# Substitutions in a minibinder against a Bacteroidota glyoxalase

## The starting interface

The starting design was a helical minibinder of 75 residues, modelled against a glyoxalase from Bacteroidota, possibly a single domain of the protein.

Target sequence: MIKGLFETHIEVSNMEEAIAFYSNILNLELAHIDHPRRIAFLWLTPAKKAMLGLWEKPSPIQKRHFAFQCDLEFIRDSAVSWLEKNDLKPYNFLNNGSAEPMVFAWMPAIAIYFDDPDGNSLEFISMLEGQGLPELGVINYVDWLKITETIQKPT

Starting binder sequence: MTLEELKKYIESKGINSTALVTPEIHLAFLKYKLRQALRKIREKGSATEEEIEKAERLRELIEIAIKVIKEEKAQ

Backbone model:
Amino acid sequence: MIKGLFETHIEVSNMEEAIAFYSNILNLELAHIDHPRRIAFLWLTPAKKAMLGLWEKPSPIQKRHFAFQCDLEFIRDSAVSWLEKNDLKPYNFLNNGSAEPMVFAWMPAIAIYFDDPDGNSLEFISMLEGQGLPELGVINYVDWLKITETIQKPT
Amino acid sequence: MTLEELKKYIESKGINSTALVTPEIHLAFLKYKLRQALRKIREKGSATEEEIEKAERLRELIEIAIKVIKEEKAQ
Repeated sequence: MIKGLFETHIEVSNMEEAIAFYSNILNLELAHIDHPRRIAFLWLTPAKKAMLGLWEKPSPIQKRHFAFQCDLEFIRDSAVSWLEKNDLKPYNFLNNGSAEPMVFAWMPAIAIYFDDPDGNSLEFISMLEGQGLPELGVINYVDWLKITETIQKPT
Repeated sequence: MTLEELKKYIESKGINSTALVTPEIHLAFLKYKLRQALRKIREKGSATEEEIEKAERLRELIEIAIKVIKEEKAQ
């Protein structure tokens, strides 16, 4: 019986740079370096329940995407400025010229994106409370609150 | 400057240094930070005094890290 995703990996063009990015900037704990193979393993949670592998490959690397689970409050209040303070470029799913986090109304979840040094697409995501509303597609958080307060309240 | 002194300096800036276990990783971190700082300036088309000072400090730290790597290999 599968209980979840324990490990995944991405390709990186420089193992040392990727360690610095994922551990020193994103604050993931370095678990192990396989020096002969040029692979770094990081814990994705303090409880050691999941891992990320950083596999060094010659450029160009095969770009991938994955999402980090975060607190709602971080994504809502802090993530854009935190990314900018760390010289990263936040973007949203709509790619609409704004860095504003967006809501996938069907989940429902709030998310914001940014890239690692090699262009792998990363995401901060948190589930929102309430019923998913697939007909709304992708909307901003303020509109999500307004619509869900109106629709999901009795009367 | 030793690896430990460089590590303490990085930590004094509020940056997680746990993964900075070798001079090569320190060098990679500093180069990445410099590259990102310069990208931000290039996209704006101008630099503030603070941005210039940050870039110069990063260059100084990069030179130190290179020296530490070179000294370790000479031993």

Helix 2 of the binder lay against a target helix. Binder I25, A28, F29 and Y32 covered the target's E16, E17, I19, A20, F21, N24 and I25, with Y32 also reaching target P117. Binder R35 formed a salt bridge with target E17. In the loop before helix 2, binder N16 and L20 met target N24. Target D87 made salt bridges with binder K33 and K54, and its backbone hydrogen-bonded to binder Q36 and R39.

All structures here were predicted, and all rankings came from computed assessments of the interface, not from binding measurements. Each mutant was built from the running best and compared with it. Substitutions always refer to the binder.

## The binder loop and its surroundings

The mutant carrying A19E, A28D and K54R ranked lower than the starting design. Binder A19 had grazed target S23 and N24, A28 had rested on target E16 and E17, and K54 had paired with target D87. The mutant could not be placed with confidence. An aspartate facing glutamates could plausibly be repelled, although A28D was not tested alone.

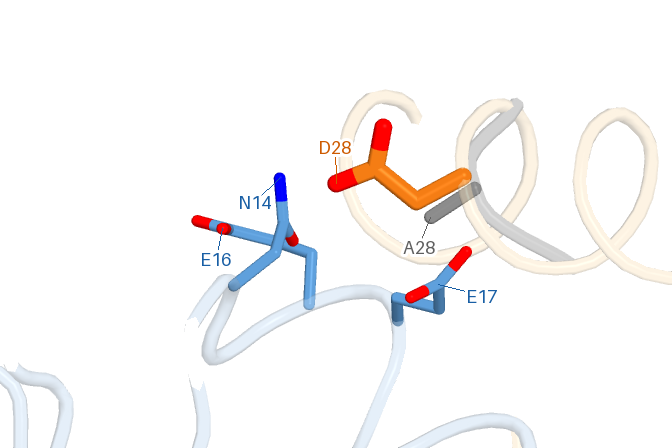
A28D, laid onto the earlier design's pose beside target N14, E16 and E17, with the old side chain gray, the new one orange and target residues blue. Only one of the repeated predictions is pictured each time, with dashes for its possible hydrogen bonds; some don't hold up in repeat predictions, and the text doesn't count them.

A19N with R35N also ranked lower. Asparagine enlarged a loop residue near target S23 and N24, while at binder position 35 it removed the positive charge that had paired with target E17. No reliable arrangement emerged, and either change could have been responsible.

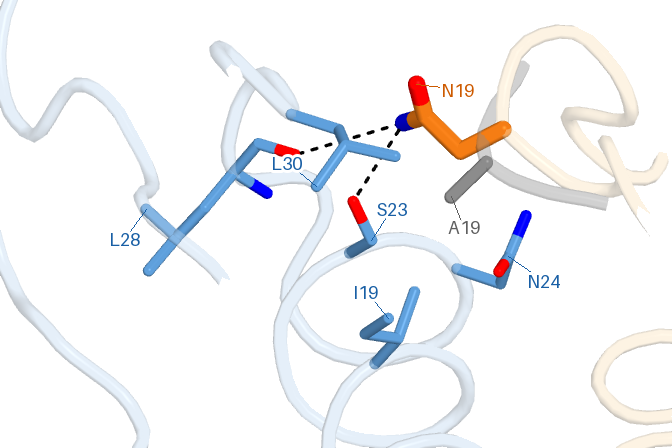
A19N near target S23, N24 and L30.

Combining I10V and S17A produced a mutant that ranked far higher and became the running best. Binder position 10, in helix 1, had no steady target contact before or after, and position 17 only brushed target N24 in both designs. The gains lay nearby: binder N16 added a hydrogen bond to target N24, and binder A19 now packed against that residue and formed a backbone hydrogen bond with it. Binder F29 lost its contact with target N24. The substitutions may have let the loop settle more closely, but their contributions could not be separated.

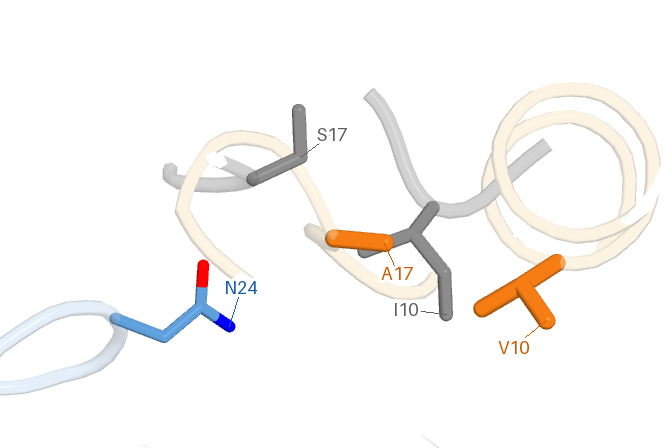
S17A and I10V, shown with target N24.

A17Q with E43Q ranked far lower than this new running best, and its position on the target was uncertain. Glutamine lengthened the small loop residue beside target N24 and, at binder position 43, removed the charge behind a salt bridge with target K89. Loop crowding and the lost charge pair were both possible causes.

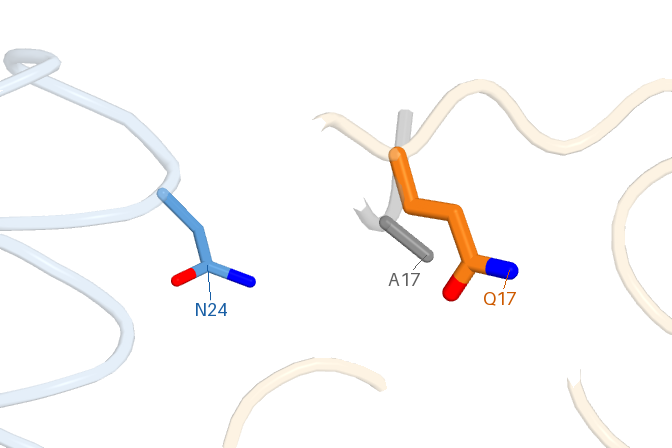
A17Q beside target N24.

The ranking also fell far with A19G and E43R. Binder A19 had packed against target S23 and N24, with a backbone hydrogen bond to the latter, whereas glycine only grazed S23. Losing the methyl group probably reduced packing and loosened the loop. Binder R43 found no steady partner in place of the bridge to target K89, and relief of a like-charge approach between binder R39 and that lysine did not compensate.

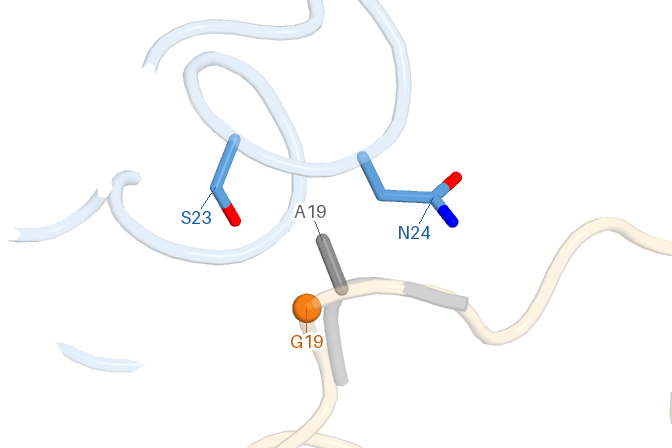
A19G beside target S23 and N24.

## Helix 3 and the target's D87

K44R, K54Y and E63K together ranked far lower. Tyrosine gave up the salt bridge between binder K54 and target D87, while binder positions 44 and 63 had no steady target contact in either form. Binder F29 regained contact with target N24, but hydrogen bonds to that residue from binder N16, T18 and A19 were lost. The loop's grip had therefore changed without any substitution in the loop itself.

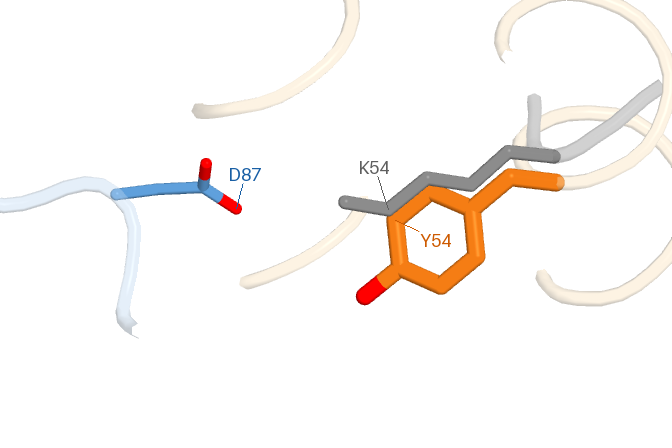
K54Y, shown with target D87.

The L6F, V10A and K54R mutant likewise ranked far below the running best. Arginine preserved the salt bridge to target D87, and neither helix 1 position touched the target steadily before or after. Binder N16 nevertheless lost a hydrogen bond to target N24. Altered packing within the binder may have shifted the loop, although the contacts did not establish this.

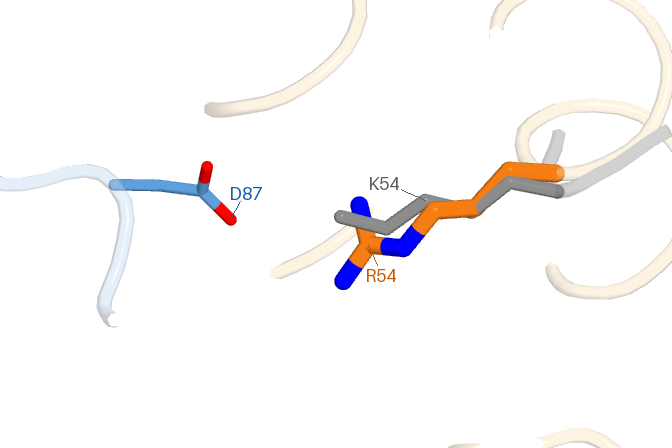
K54R beside target D87.

## The face of helix 2 and the adjoining loop

N16V, E24D and Q36L gave a mutant that ranked far lower and had no dependable docked position. Binder N16 had hydrogen-bonded to target N24, and binder Q36 to the backbone of target N86 and D87. Valine and leucine side chains cannot form such bonds, so polar anchors were probably weakened at both ends of the site. Binder E24 had only grazed target E16.

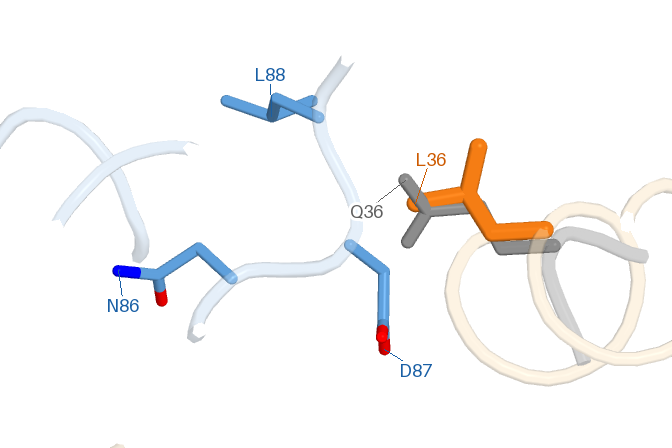
Q36L near target N86, D87 and L88.

With F29E and Y32F, the design ranked far lower. Binder F29 had covered target A20 and I25, and binder Y32 had lain against target E17, F21, I25 and P117. The mutant's placement was unresolved. Glutamate would bring a charge onto a nonpolar patch, a likely penalty, but the cost of removing the tyrosine hydroxyl could not be judged separately.

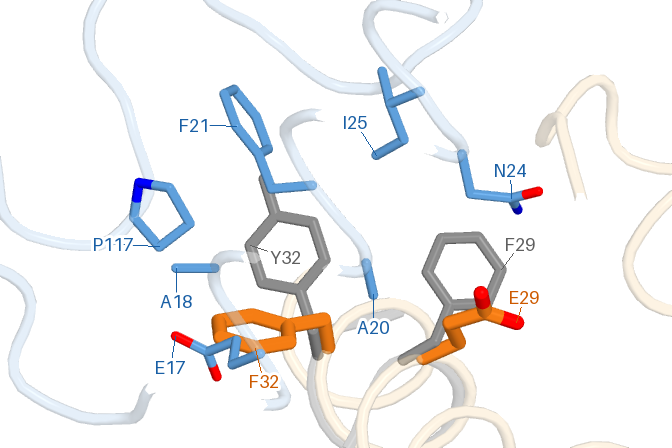
Y32F and F29E, laid onto the earlier design's pose near target E17, A20, F21, I25 and P117.

A28L, R35H and E43Y also ranked far lower, with no trustworthy model of the complex. Leucine added bulk where binder A28 had fitted against target E16 and E17. The other substitutions removed the charges that had paired binder R35 with target E17 and binder E43 with target K89. Crowding and lost electrostatic attraction may both have contributed.

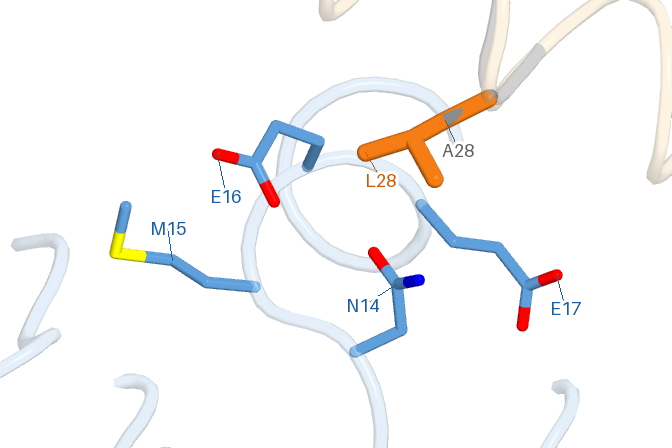
A28L, laid onto the earlier design's pose beside target E16 and E17.

Pairing L20F with Y32H left the design ranked far lower. Binder L20 had packed against target A20 and N24, where a rigid phenyl ring might fit poorly. Histidine offered a smaller, more polar ring for the surface that binder Y32 had covered around target F21 and P117. Neither explanation could be checked, because the mutant was not confidently positioned.

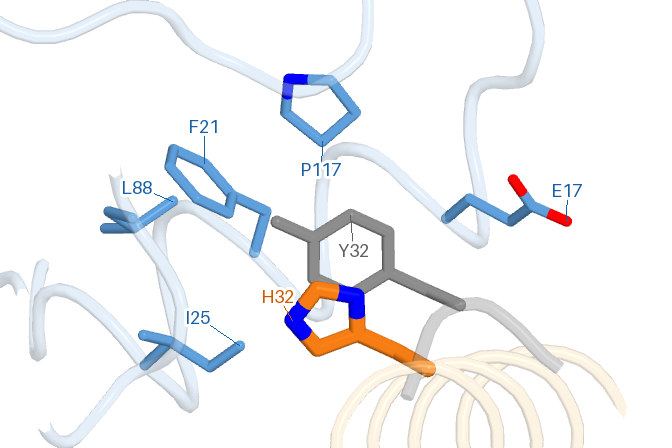
Y32H among target E17, F21, I25 and P117.

The I25V and E43M mutant ranked far lower despite its modest change in helix 2 packing chemistry. Binder I25 had contacted target E16, I19 and A20, and valine, one carbon smaller, might fill that space less well. Methionine could not retain the salt bridge from binder position 43 to target K89. The prediction gave no firm placement from which to distinguish these effects.

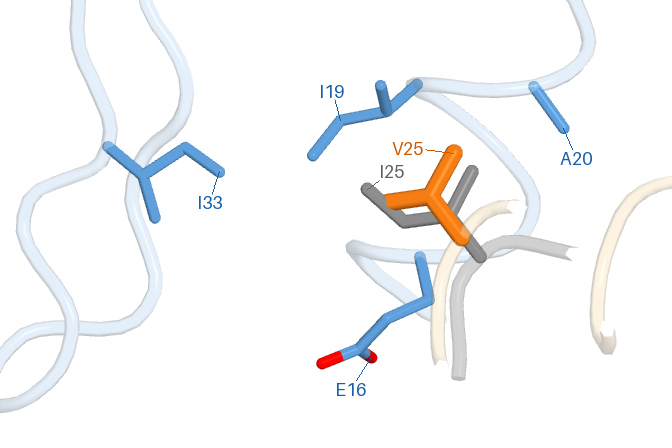
I25V near target E16, I19 and A20.

A17H, I25Q and R39I ranked far lower as well, and the docking was again uncertain. Histidine enlarged the loop residue next to target N24, and glutamine put a polar amide where binder I25 had met target I19 and A20. Isoleucine removed the positive charge of binder R39 from the vicinity of target K89, but any benefit was evidently insufficient.

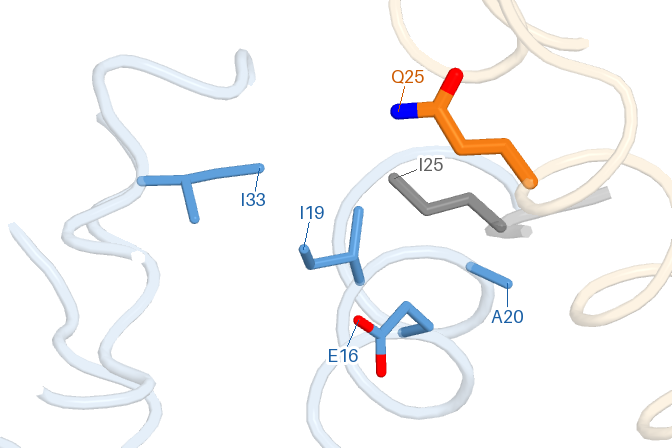
I25Q near target E16, I19 and A20.

N16H, A19Q and Q36M yielded another mutant that ranked far lower. Binder N16 and A19 had both hydrogen-bonded to target N24, and larger side chains may have disturbed that close fit. Methionine lacked the amide with which binder Q36 had engaged the backbone of target N86 and D87. No convincing bound arrangement was found.

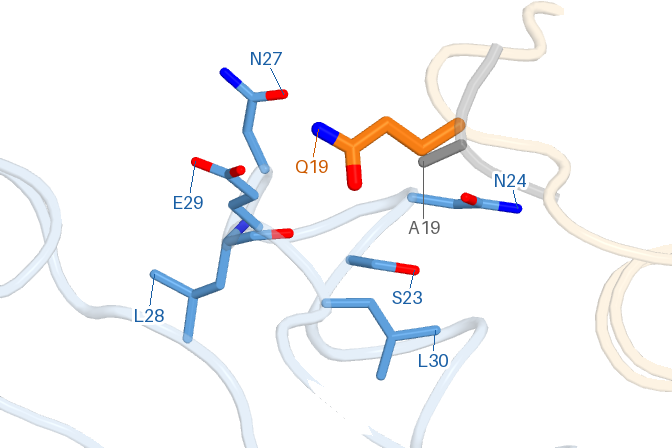
A19Q near target S23, N24 and L28.

L20E, Y32Q and E43D ranked far lower, and the binder shifted on the target. Binder E20 only grazed target I33, having lost the leucine's packing against target A20 and N24. Binder Q32 contacted target A20 and I25 and hydrogen-bonded to N24, but no longer reached target E17, F21 or P117. The shorter binder D43 lost the bridge to target K89. Binder N16 moved to target S23, N27 and L28, and both it and binder T18 lost their hydrogen bonds to target N24. The new contacts apparently did not make up for the original ones.

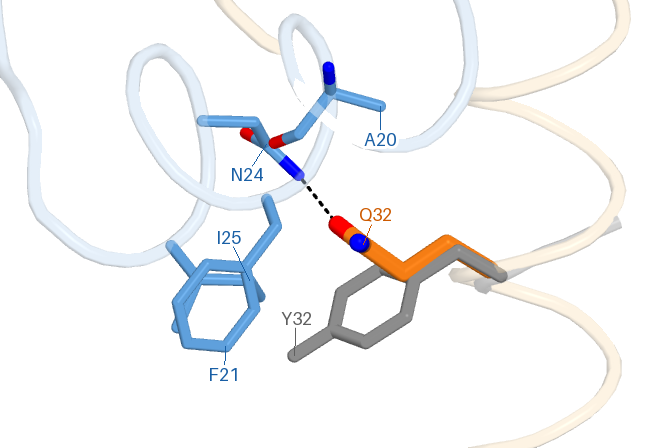
Y32Q with target A20, F21, N24 and I25, the old binder laid onto the new pose.

## The interface rim and the side chains near D87

The mutant with V21T, K54Y and K70E ranked higher and became the running best. Threonine, like the valine before it, only brushed target L30. Binder Y54 gave up the salt bridge to target D87, and binder position 70 remained without a steady target contact. These contacts did not explain the gain. K54Y had also appeared in a mutant that ranked far lower, so it could not be credited, but the bridge from this position was evidently dispensable here.

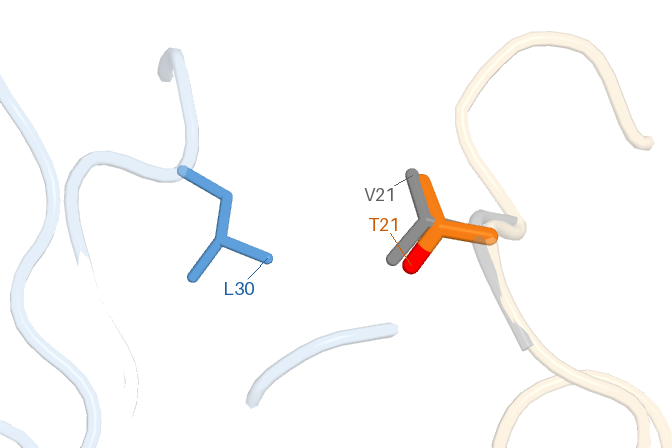
V21T near target L30.

Adding A17S and I52R to that design lowered its ranking. Serine, the starting residue at binder position 17, grazed target N24 just as alanine had, and position 52 in helix 3 made no steady target contact in either form. The result was consistent with a preference for alanine in the loop, although an effect of arginine on the binder's fold was also possible.

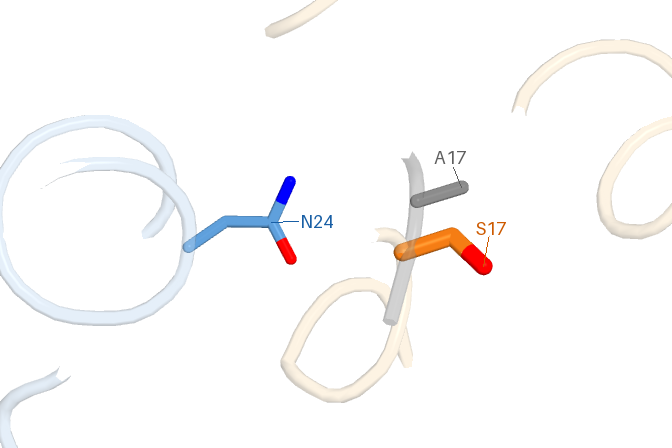
A17S beside target N24.

K33R with R35Q ranked far lower and could not be docked reliably. Binder K33 had formed a salt bridge with target D87, and arginine kept the charge in a bulkier form. Glutamine removed the charge with which binder R35 had paired with target E17. Every mutant replacing R35 ranked lower, which suggested that this bridge mattered, though each carried other substitutions.

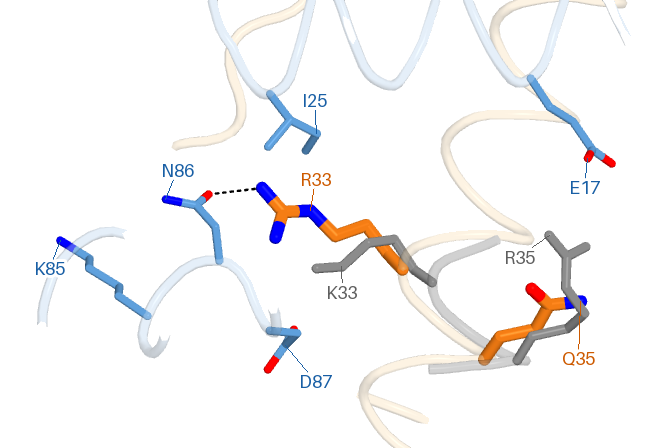
K33R and R35Q, shown with target E17, N86 and D87.

F29L with K33Y ranked far lower, again without a well-defined placement. Leucine kept binder position 29 nonpolar but offered less surface to target A20 and I25. Tyrosine could not reproduce the salt bridge from binder K33 to target D87, which may have mattered more with K54 already gone.

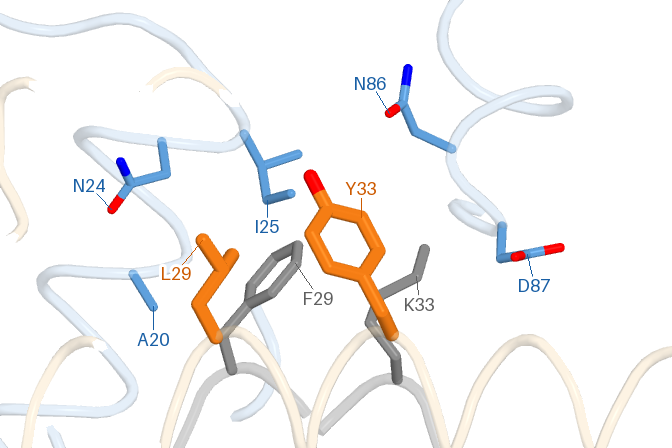
F29L and K33Y near target A20, I25 and D87.

## The resulting complex

The best design overall carried I10V, S17A, V21T, K54Y and K70E. It ranked far higher than the starting design, and its interface was predicted with confidence.

Final binder sequence: MTLEELKKYVESKGINATALTTPEIHLAFLKYKLRQALRKIREKGSATEEEIEYAERLRELIEIAIKVIEEEKAQ

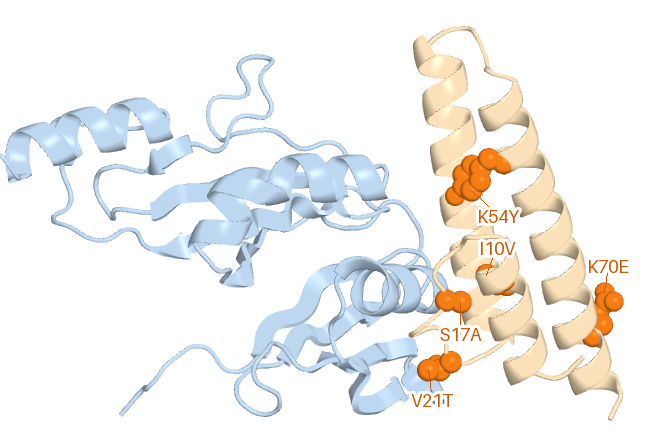
The whole final complex, with the target pale blue, the binder pale orange and side chains that differ from the start as orange spheres.

## What the predictions favored at this site

The predictions favored a binder loop fitted closely around target N24, with hydrogen bonds from binder N16 and the backbones of T18 and A19, and packing from L20. Alanine was preferred at binder positions 17 and 19, where larger residues, or glycine at 19, appeared only in lower-ranking mutants.

On helix 2, the favored face had an aliphatic I25 against target I19 and A20, a small A28 against target E16 and E17, and aromatic F29 and Y32 over the patch formed by target A20, F21, I25 and P117. Polar contacts flanked it. Binder R35 paired with target E17, binder K33 and K40 paired with target D87, and binder Q36 and R39 hydrogen-bonded to the target backbone around D87. The salt bridge from binder position 54 was not required.

The changes to avoid were added charge or polarity on the nonpolar face, smaller side chains at binder positions 25, 29 and 32, bulk or acidity at 28, and loss of the flanking amides and positive charges. Every replacement of binder E43 also accompanied a lower ranking, although its bridge to target K89 was not among the final contacts. Because all mutants combined substitutions, these preferences remained inferences about predicted binding.